User: How can a small binder cover a mostly helical surface where hydrophobic and aromatic side chains lie among polar and charged ones? The target is the regulatory protein ArsR from Chrysiogenaceae, and the binder has 85 residues.

Target sequence: MEEYRGQYTLIGEVAKALAHPTRLFILELIARKRVCVQDIVDMTSYDQSTISRHLGILASTGIVTAQRCGHRIYYRVKHPCIMNFFTCARVFLDEEHAEKLTQLRRQSKSA

Starting binder: PTADEFAKKQFDELISQVDSGDAKKELKKMEKKMAKILNEADEKIKNPKGKSKEELEEEVEKDQMRALAILVIAMVFVEQINEDQ

Computed backbone of the complex, before any changes:
């Protein structure tokens, strides 16, 4: 794990890479099992170029890693701690904020 | 930068992107929660209180993931408000 020096810059960059609903969905799929690009294409409504672009962003920030296996490239989370992120996000949204954020989005839209 | 300075920098940018005073208030609450989590993590590093290196690293890692989750959720919220325009 990287030293704490510079940790806040890293948190900000990782947050930007994760702050896309499609990328979060793709990352959750990768976190559950080892997948290749075609697996993700088959599981989503997005084409291969879109999936590859999102995977590239996740890989370039060090969130996922690519591993060649035969003719295919497989992706997995680079560090197991990503499971803590999903757990923390679910807890934060379930009882504390999900309804409030939804309500505020509706108010902003109608106002 | 301190935890407070980092949180303020991230959330000032997000707050500037929304118009609703209520949305700004919610984002400010999220900023303070993230800053508190990061300050507590920094304090654990400075004062381990007899915890093993592994226990401390696990706790701090969980704190960092909580802070990350708050920031990501705030960013997605602001993006969704702006996409609804």
């Amino acid at each position: 794990m990287e030293e704490y020096r510079g940790q806040y810059t890293l948190i900000g960059e990782v947050a930007k890479a994760l702050a896309h609903p499609t990328r979060l969905f793709i990352l959750e799929l990768i976190a559950r099992k080892r997948v290749c690009v075609q697996d993700i294409v088959d599981m989503t409504s997005y084409d291969q170029s879109t999936i590859s672009r999102h995977l590239g962003i996740l890989a370039s920030t060090g969130i996922v890693t690519a591993q060649r296996c035969g003719h295919r490239i497989y992706y997995r989370v680079k560090h197991p701690c990503i499971m803590n992120f999903f757990t923390c996000a679910r807890v934060f949204l379930d009882e504390e904020h999900a309804e409030k954020l939804t309500q505020l989005r509706r108010q902003s839209k109608s106002a | 930068p301190t935890a407070d300075e980092f949180a303020k920098k991230q959330f000032d940018e997000l707050i500037s992107q929304v118009d609703s005073g209520d949305a700004k208030k919610e984002l400010k609450k999220m900023e303070k929660k993230m800053a508190k989590i990061l300050n507590e993590a920094d304090e654990k590093i400075k004062n381990p209180k007899g915890k093993s290196k592994e226990e401390l690293e696990e706790e701090v890692e969980k704190d960092q993931m909580r802070a990350l989750a708050i920031l990501v959720i705030a960013m997605v919220f602001v993006e969704q408000i702006n996409e609804d325009q």

Reply: It has to match the nonpolar surface in shape without leaving buried polar groups unpaired. All structures and binding effects here are computed rather than measured, and may be mistaken. Each design adds a binder mutation to the baseline, the best design so far.

User: V72, on the binder's third helix, rests against target A15, L18, A19 and F85. What does V72F do?

Reply: Predicted binding is greatly reduced, and no reliable bound arrangement emerges. The ring is probably too large for the space valine fills.

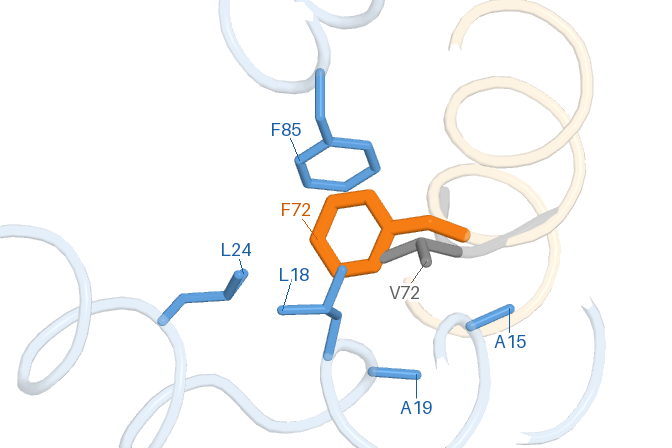
V72F near target A15, L18, A19 and F85, with the old side chain gray, the new one orange and target residues blue. In every panel, a dashed line is a polar contact in that particular model; the discussion ignores those that don't recur across predictions.

User: Its neighbor L71 touches target A15. How about L71D?

Reply: Predicted binding is essentially unchanged, so leucine stays. Aspartate still meets A15, while binder Q64 and L68 gain contact with target I11. This position may be exposed enough to keep a charge hydrated.

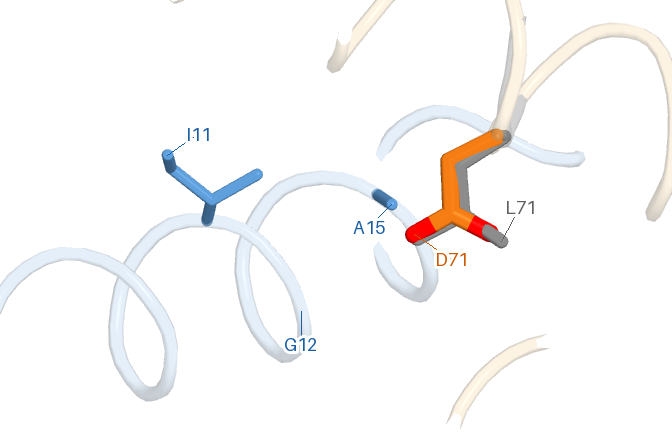
L71D beside target I11, G12 and A15.

User: And V72W, replacing that valine against target A15, L18, A19 and F85?

Reply: It is strongly disfavored by the calculation. As with phenylalanine, the binder cannot be placed with confidence, suggesting too little room for an aromatic ring.

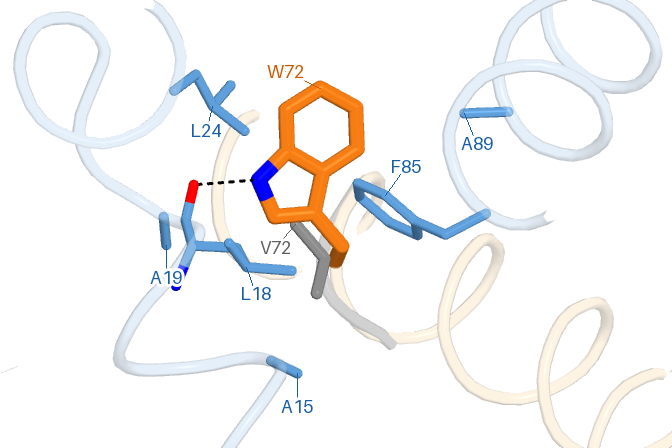
V72W among target A15, L18, A19 and F85.

User: Earlier in that helix, E61 lies against target C81. What happens with E61Q?

Reply: It is expected to help, and this design becomes the baseline. Glutamine only grazes target C81 and N84, so the benefit may come from removing a negative charge rather than from packing.

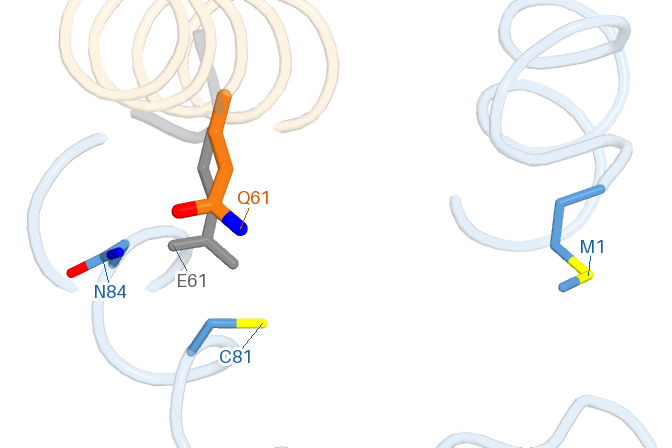
E61Q near target C81 and N84.

User: V76, also on the third helix, contacts target A19 and P21. What about V76I?

Reply: Predicted binding is improved, and I76 is carried forward. It keeps both partners, and its extra carbon may fill the space beside this target loop better. Elsewhere, binder Q61 gains a hydrogen bond to target N84, and binder F77 meets target R105.

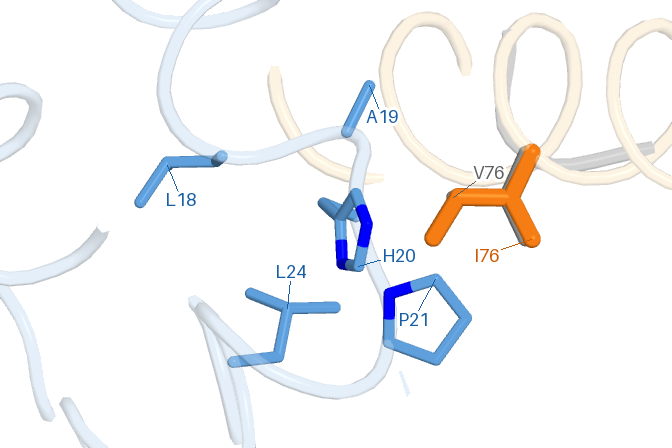
V76I beside target A19, H20 and P21.

User: Midway along that helix, A69 faces target F85, C88 and A89. How does A69F fare?

Reply: It is far inferior by the score, with no dependable model of the complex. Alanine probably allows a close approach of the helices that a ring would block.

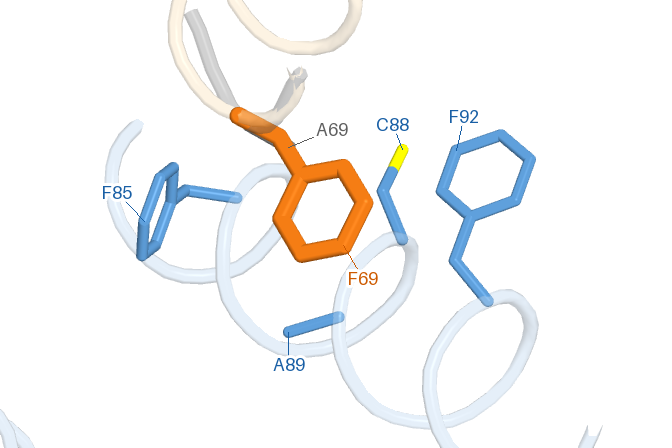
A69F against target F85, C88, A89 and F92.

User: K62, on the same helix, just brushes target C88. What does K62M do?

Reply: It is computed to be favorable and joins the baseline. Methionine lies against target N84, although binder Q61 loses its hydrogen bond there and binder I76 loses contact with target P21. An uncharged, flexible chain may be easier to bury here than lysine.

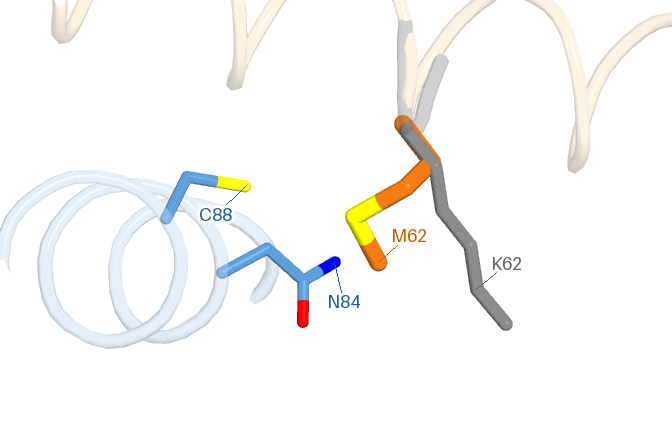
K62M near target N84 and C88.

User: On the second helix, L38 leans on target Y8. What about L38W?

Reply: It is expected to hurt, so leucine stays. Tryptophan hydrogen-bonds to Y8 and reaches target I11, but binder D42 and Q64 lose their packing against target Y4 and I11, respectively. Its bulk may displace its neighbors.

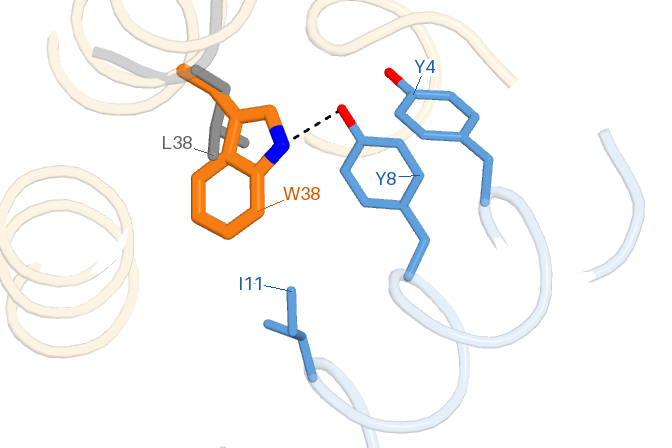
L38W with target Y4, Y8 and I11.

User: T2, in the binder's opening loop, skims target Y8. Does T2S matter?

Reply: The designs are about level by the score, and threonine remains. Serine skims Y8 too, so the missing methyl probably contributes little. Binder K33 loses contact with target F92 at no evident cost.

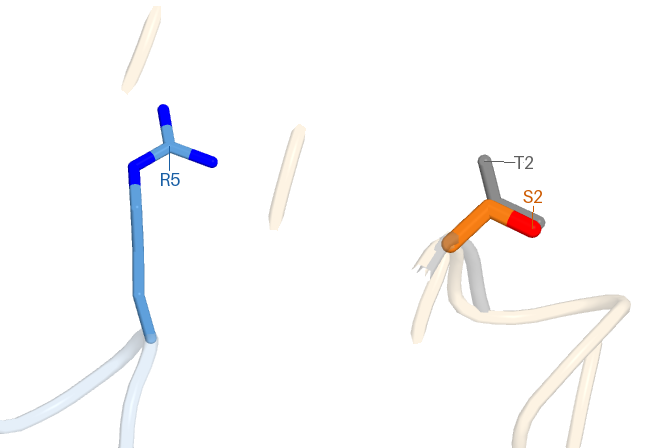
T2S near target R5.

User: A23, on the second helix, scarcely reaches target L104. What about A23V?

Reply: The calculation favors it, and it enters the baseline. Valine lightly touches target L104 and S108. Added nonpolar surface may help, but such faint contacts do not really explain the gain.

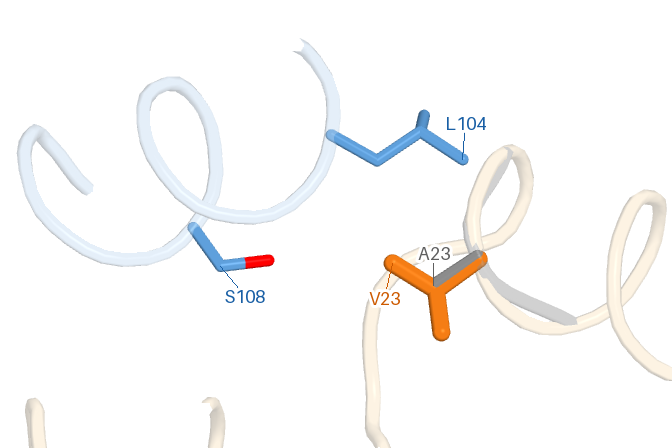
A23V beside target L104 and S108.

User: The binder's terminal Q85 grazes target S108. And Q85N?

Reply: Predicted binding is about the same, so glutamine stays. Asparagine makes only glancing contact with target S108 and K109, as might be expected of a loose chain end.

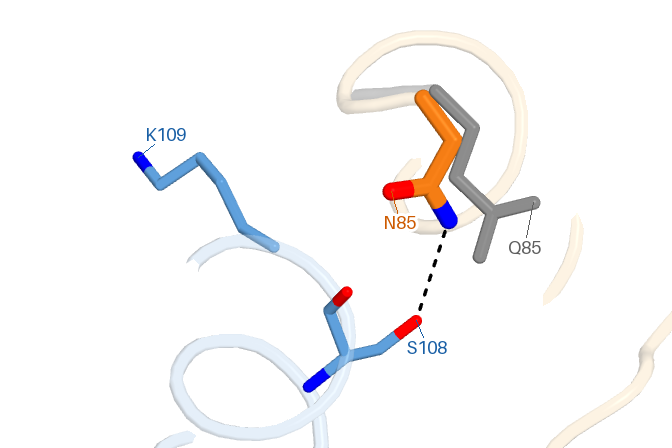
Q85N near target S108 and K109.

User: F6, on the first helix, covers target Y8, I11 and G12. What follows from F6L?

Reply: It is computed to be neutral and is not kept. Leucine retains Y8 and I11, while binder P1 loses target R5. A smaller hydrophobic side chain seems sufficient here.

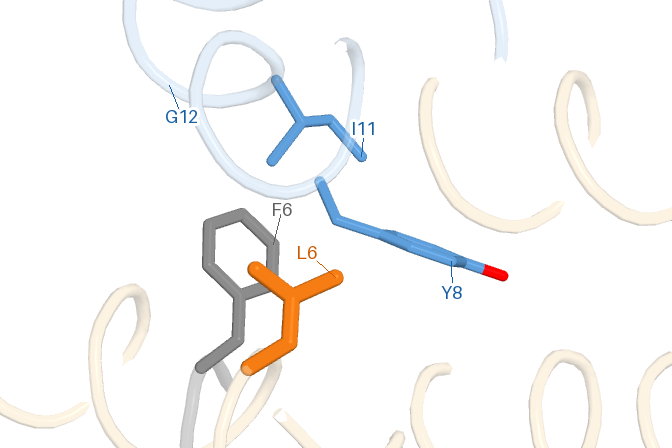
F6L against target Y8, I11 and G12.

User: Back on the third helix, F77 sits against target L101 and L104. How does F77V compare?

Reply: Predicted binding is reduced, so phenylalanine stays. Valine reaches only L101, and binder D84 loses packing against target R105. Binder D22 and V23 now meet L104, but apparently cannot make up for the ring.

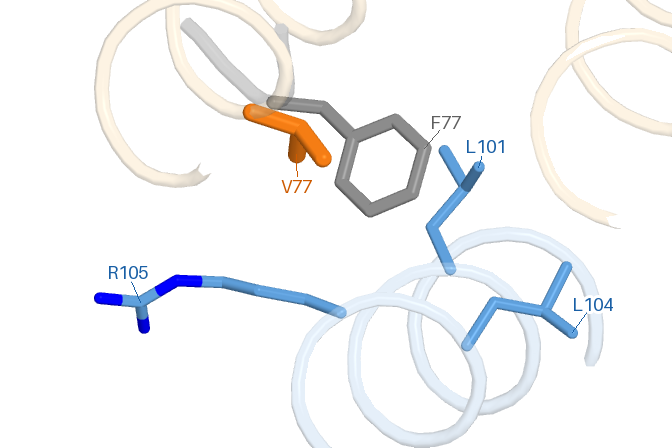
F77V with target L101, L104 and R105.

User: Q64, on that helix, has only faint contact with target Q7 and I11. What about Q64I?

Reply: It is expected to make little difference, and the baseline holds. Isoleucine settles against I11, but that added contact seems to count for little.

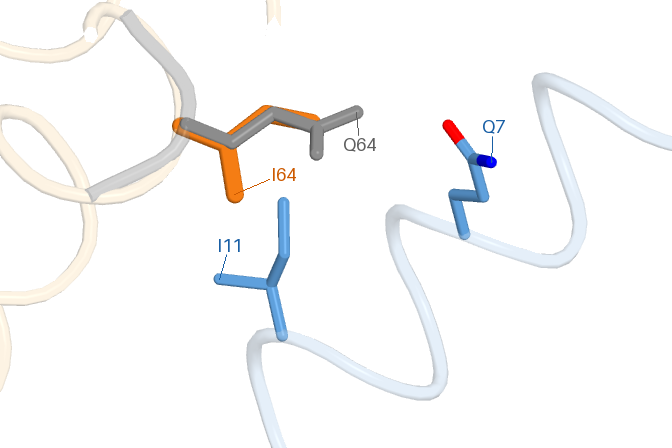
Q64I beside target Q7 and I11.

User: Further along, I73 nestles against target A89, F92 and L93. What does I73F do?

Reply: The calculation disfavors it, and isoleucine remains. The ring keeps F92 and L93 and extends to target A98 and L101, but gives up A89. The branched side chain probably fits the nearer surface better.

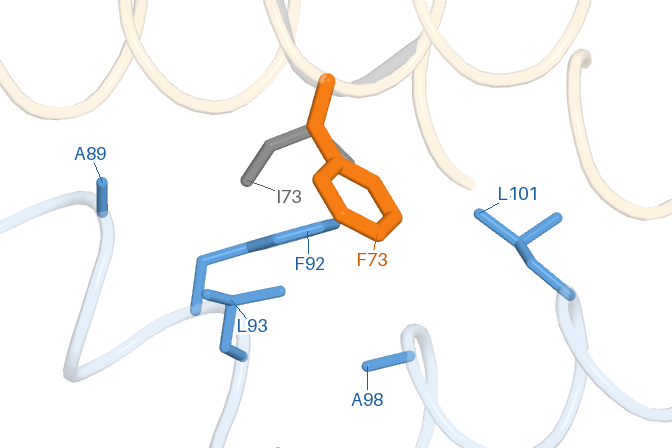
I73F among target A89, F92, L93, A98 and L101.

User: Returning to Q64 and its light touch on target Q7 and I11, what about Q64Y?

Reply: Predicted binding is effectively unchanged, so glutamine stays. Tyrosine contacts both and hydrogen-bonds to Q7, while binder D42 loses its hydrogen bond to target Y4. Together with Q64I, this suggests a tolerant position.

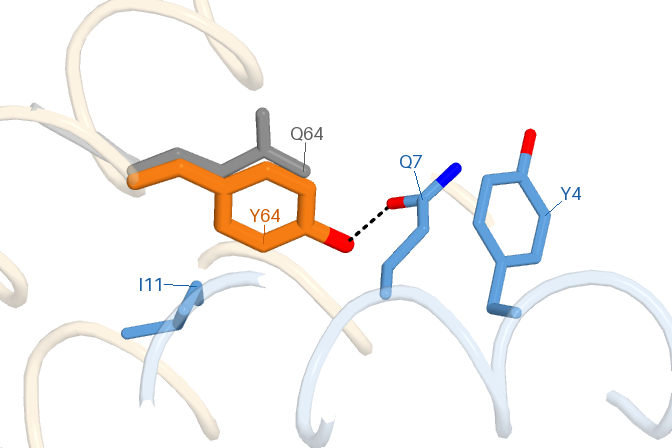
Q64Y near target Y4, Q7 and I11.

User: One turn on, L68 meets target V14, A15, L18 and F85. How does L68F fare?

Reply: This design is inferior by the score and is set aside. Phenylalanine keeps those partners and adds target I11, but binder D42 loses its hydrogen bonds to target Y4 and Y8, and binder Q61 leaves target C81. The ring may wedge nearby surfaces apart.

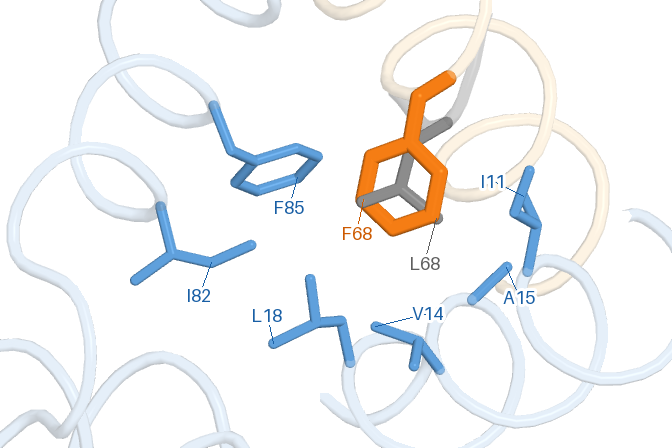
L68F among target I11, V14, A15, L18 and F85.

User: M65, on the same helix, lies across target N84 and F85. What happens with M65E?

Reply: It is computed to be highly unfavorable, so methionine stays. Glutamate hydrogen-bonds to N84 but loses F85, and binder Q61 and M62 lose their contacts with target C81 and N84, respectively. The hydrogen bond probably cannot repay the lost hydrophobic packing and the cost of partly burying a charge.

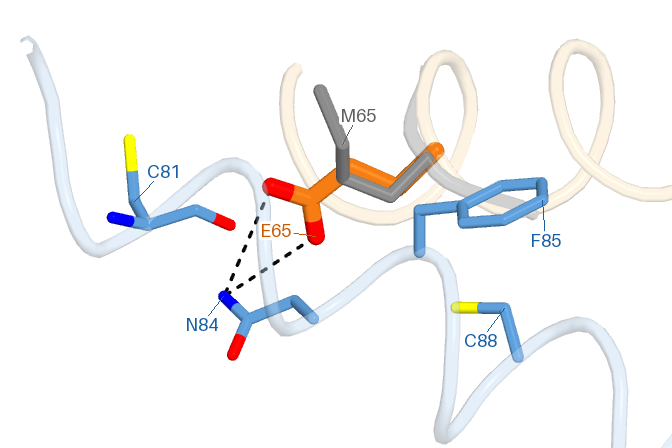
M65E beside target C81, N84, F85 and C88.

User: D22, on the second helix, brushes target L104 and Q107. What about D22M?

Reply: The calculation has no clear preference, and aspartate is retained. Methionine rests on L104, perhaps too near the rim of the interface to matter.

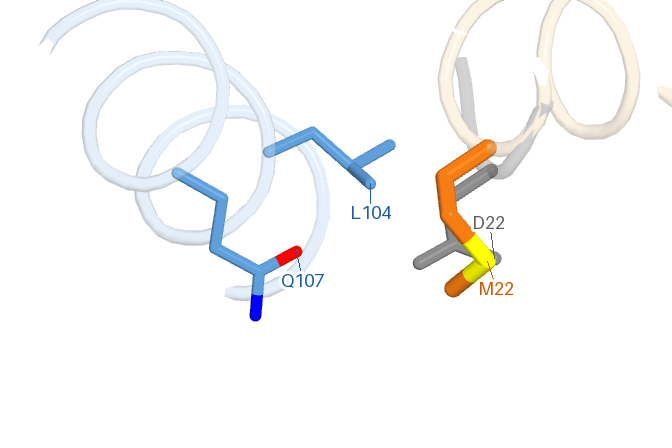
D22M near target L104 and Q107.

User: Which design is best overall?

Reply: The one carrying A23V, E61Q, K62M and V76I, whose predicted binding is greatly improved over the start, with a confidently modelled interface.

Final binder: PTADEFAKKQFDELISQVDSGDVKKELKKMEKKMAKILNEADEKIKNPKGKSKEELEEEVQMDQMRALAILVIAMIFVEQINEDQ

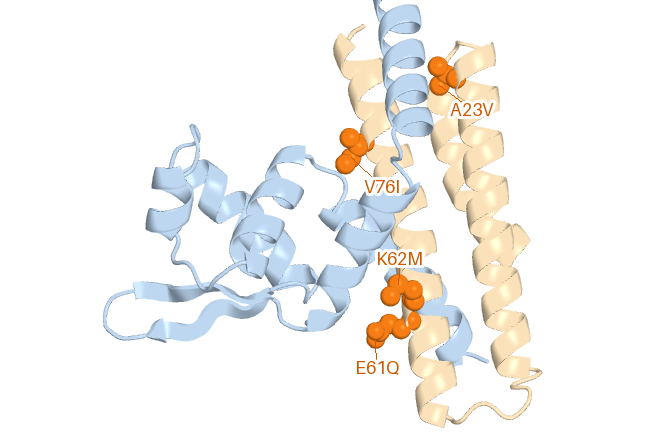
The final complex, with the target pale blue, the binder pale orange and the side chains changed by A23V, E61Q, K62M and V76I as orange spheres.

User: What does this target want from a binder?

Reply: The predictions favor a closely fitted hydrophobic face on the binder's third helix. That means small A69 against target F85, C88 and A89, compact V72 against target A15, L18, A19 and F85, and aliphatic L68, I73 and I76 around them. Methionine suits binder position 65, over target F85, while phenylalanine at 77 spans target L101 and L104. Near target C81 and N84, uncharged Q61 and M62 are preferred to the original charged residues. On the second helix, valine is favored over alanine at 23, and D42 hydrogen-bonds to target Y4 and Y8, though no mutation tests its contribution directly.

The predictions argue most strongly against aromatic rings at binder positions 69 and 72 and glutamate at 65. They also disfavor aromatic bulk at 38, 68 and 73, even when it reaches new partners, and shrinking 77 to valine. The substitutions at 2, 6, 22, 64, 71 and 85 leave predicted binding about the same, so those positions appear to offer more freedom.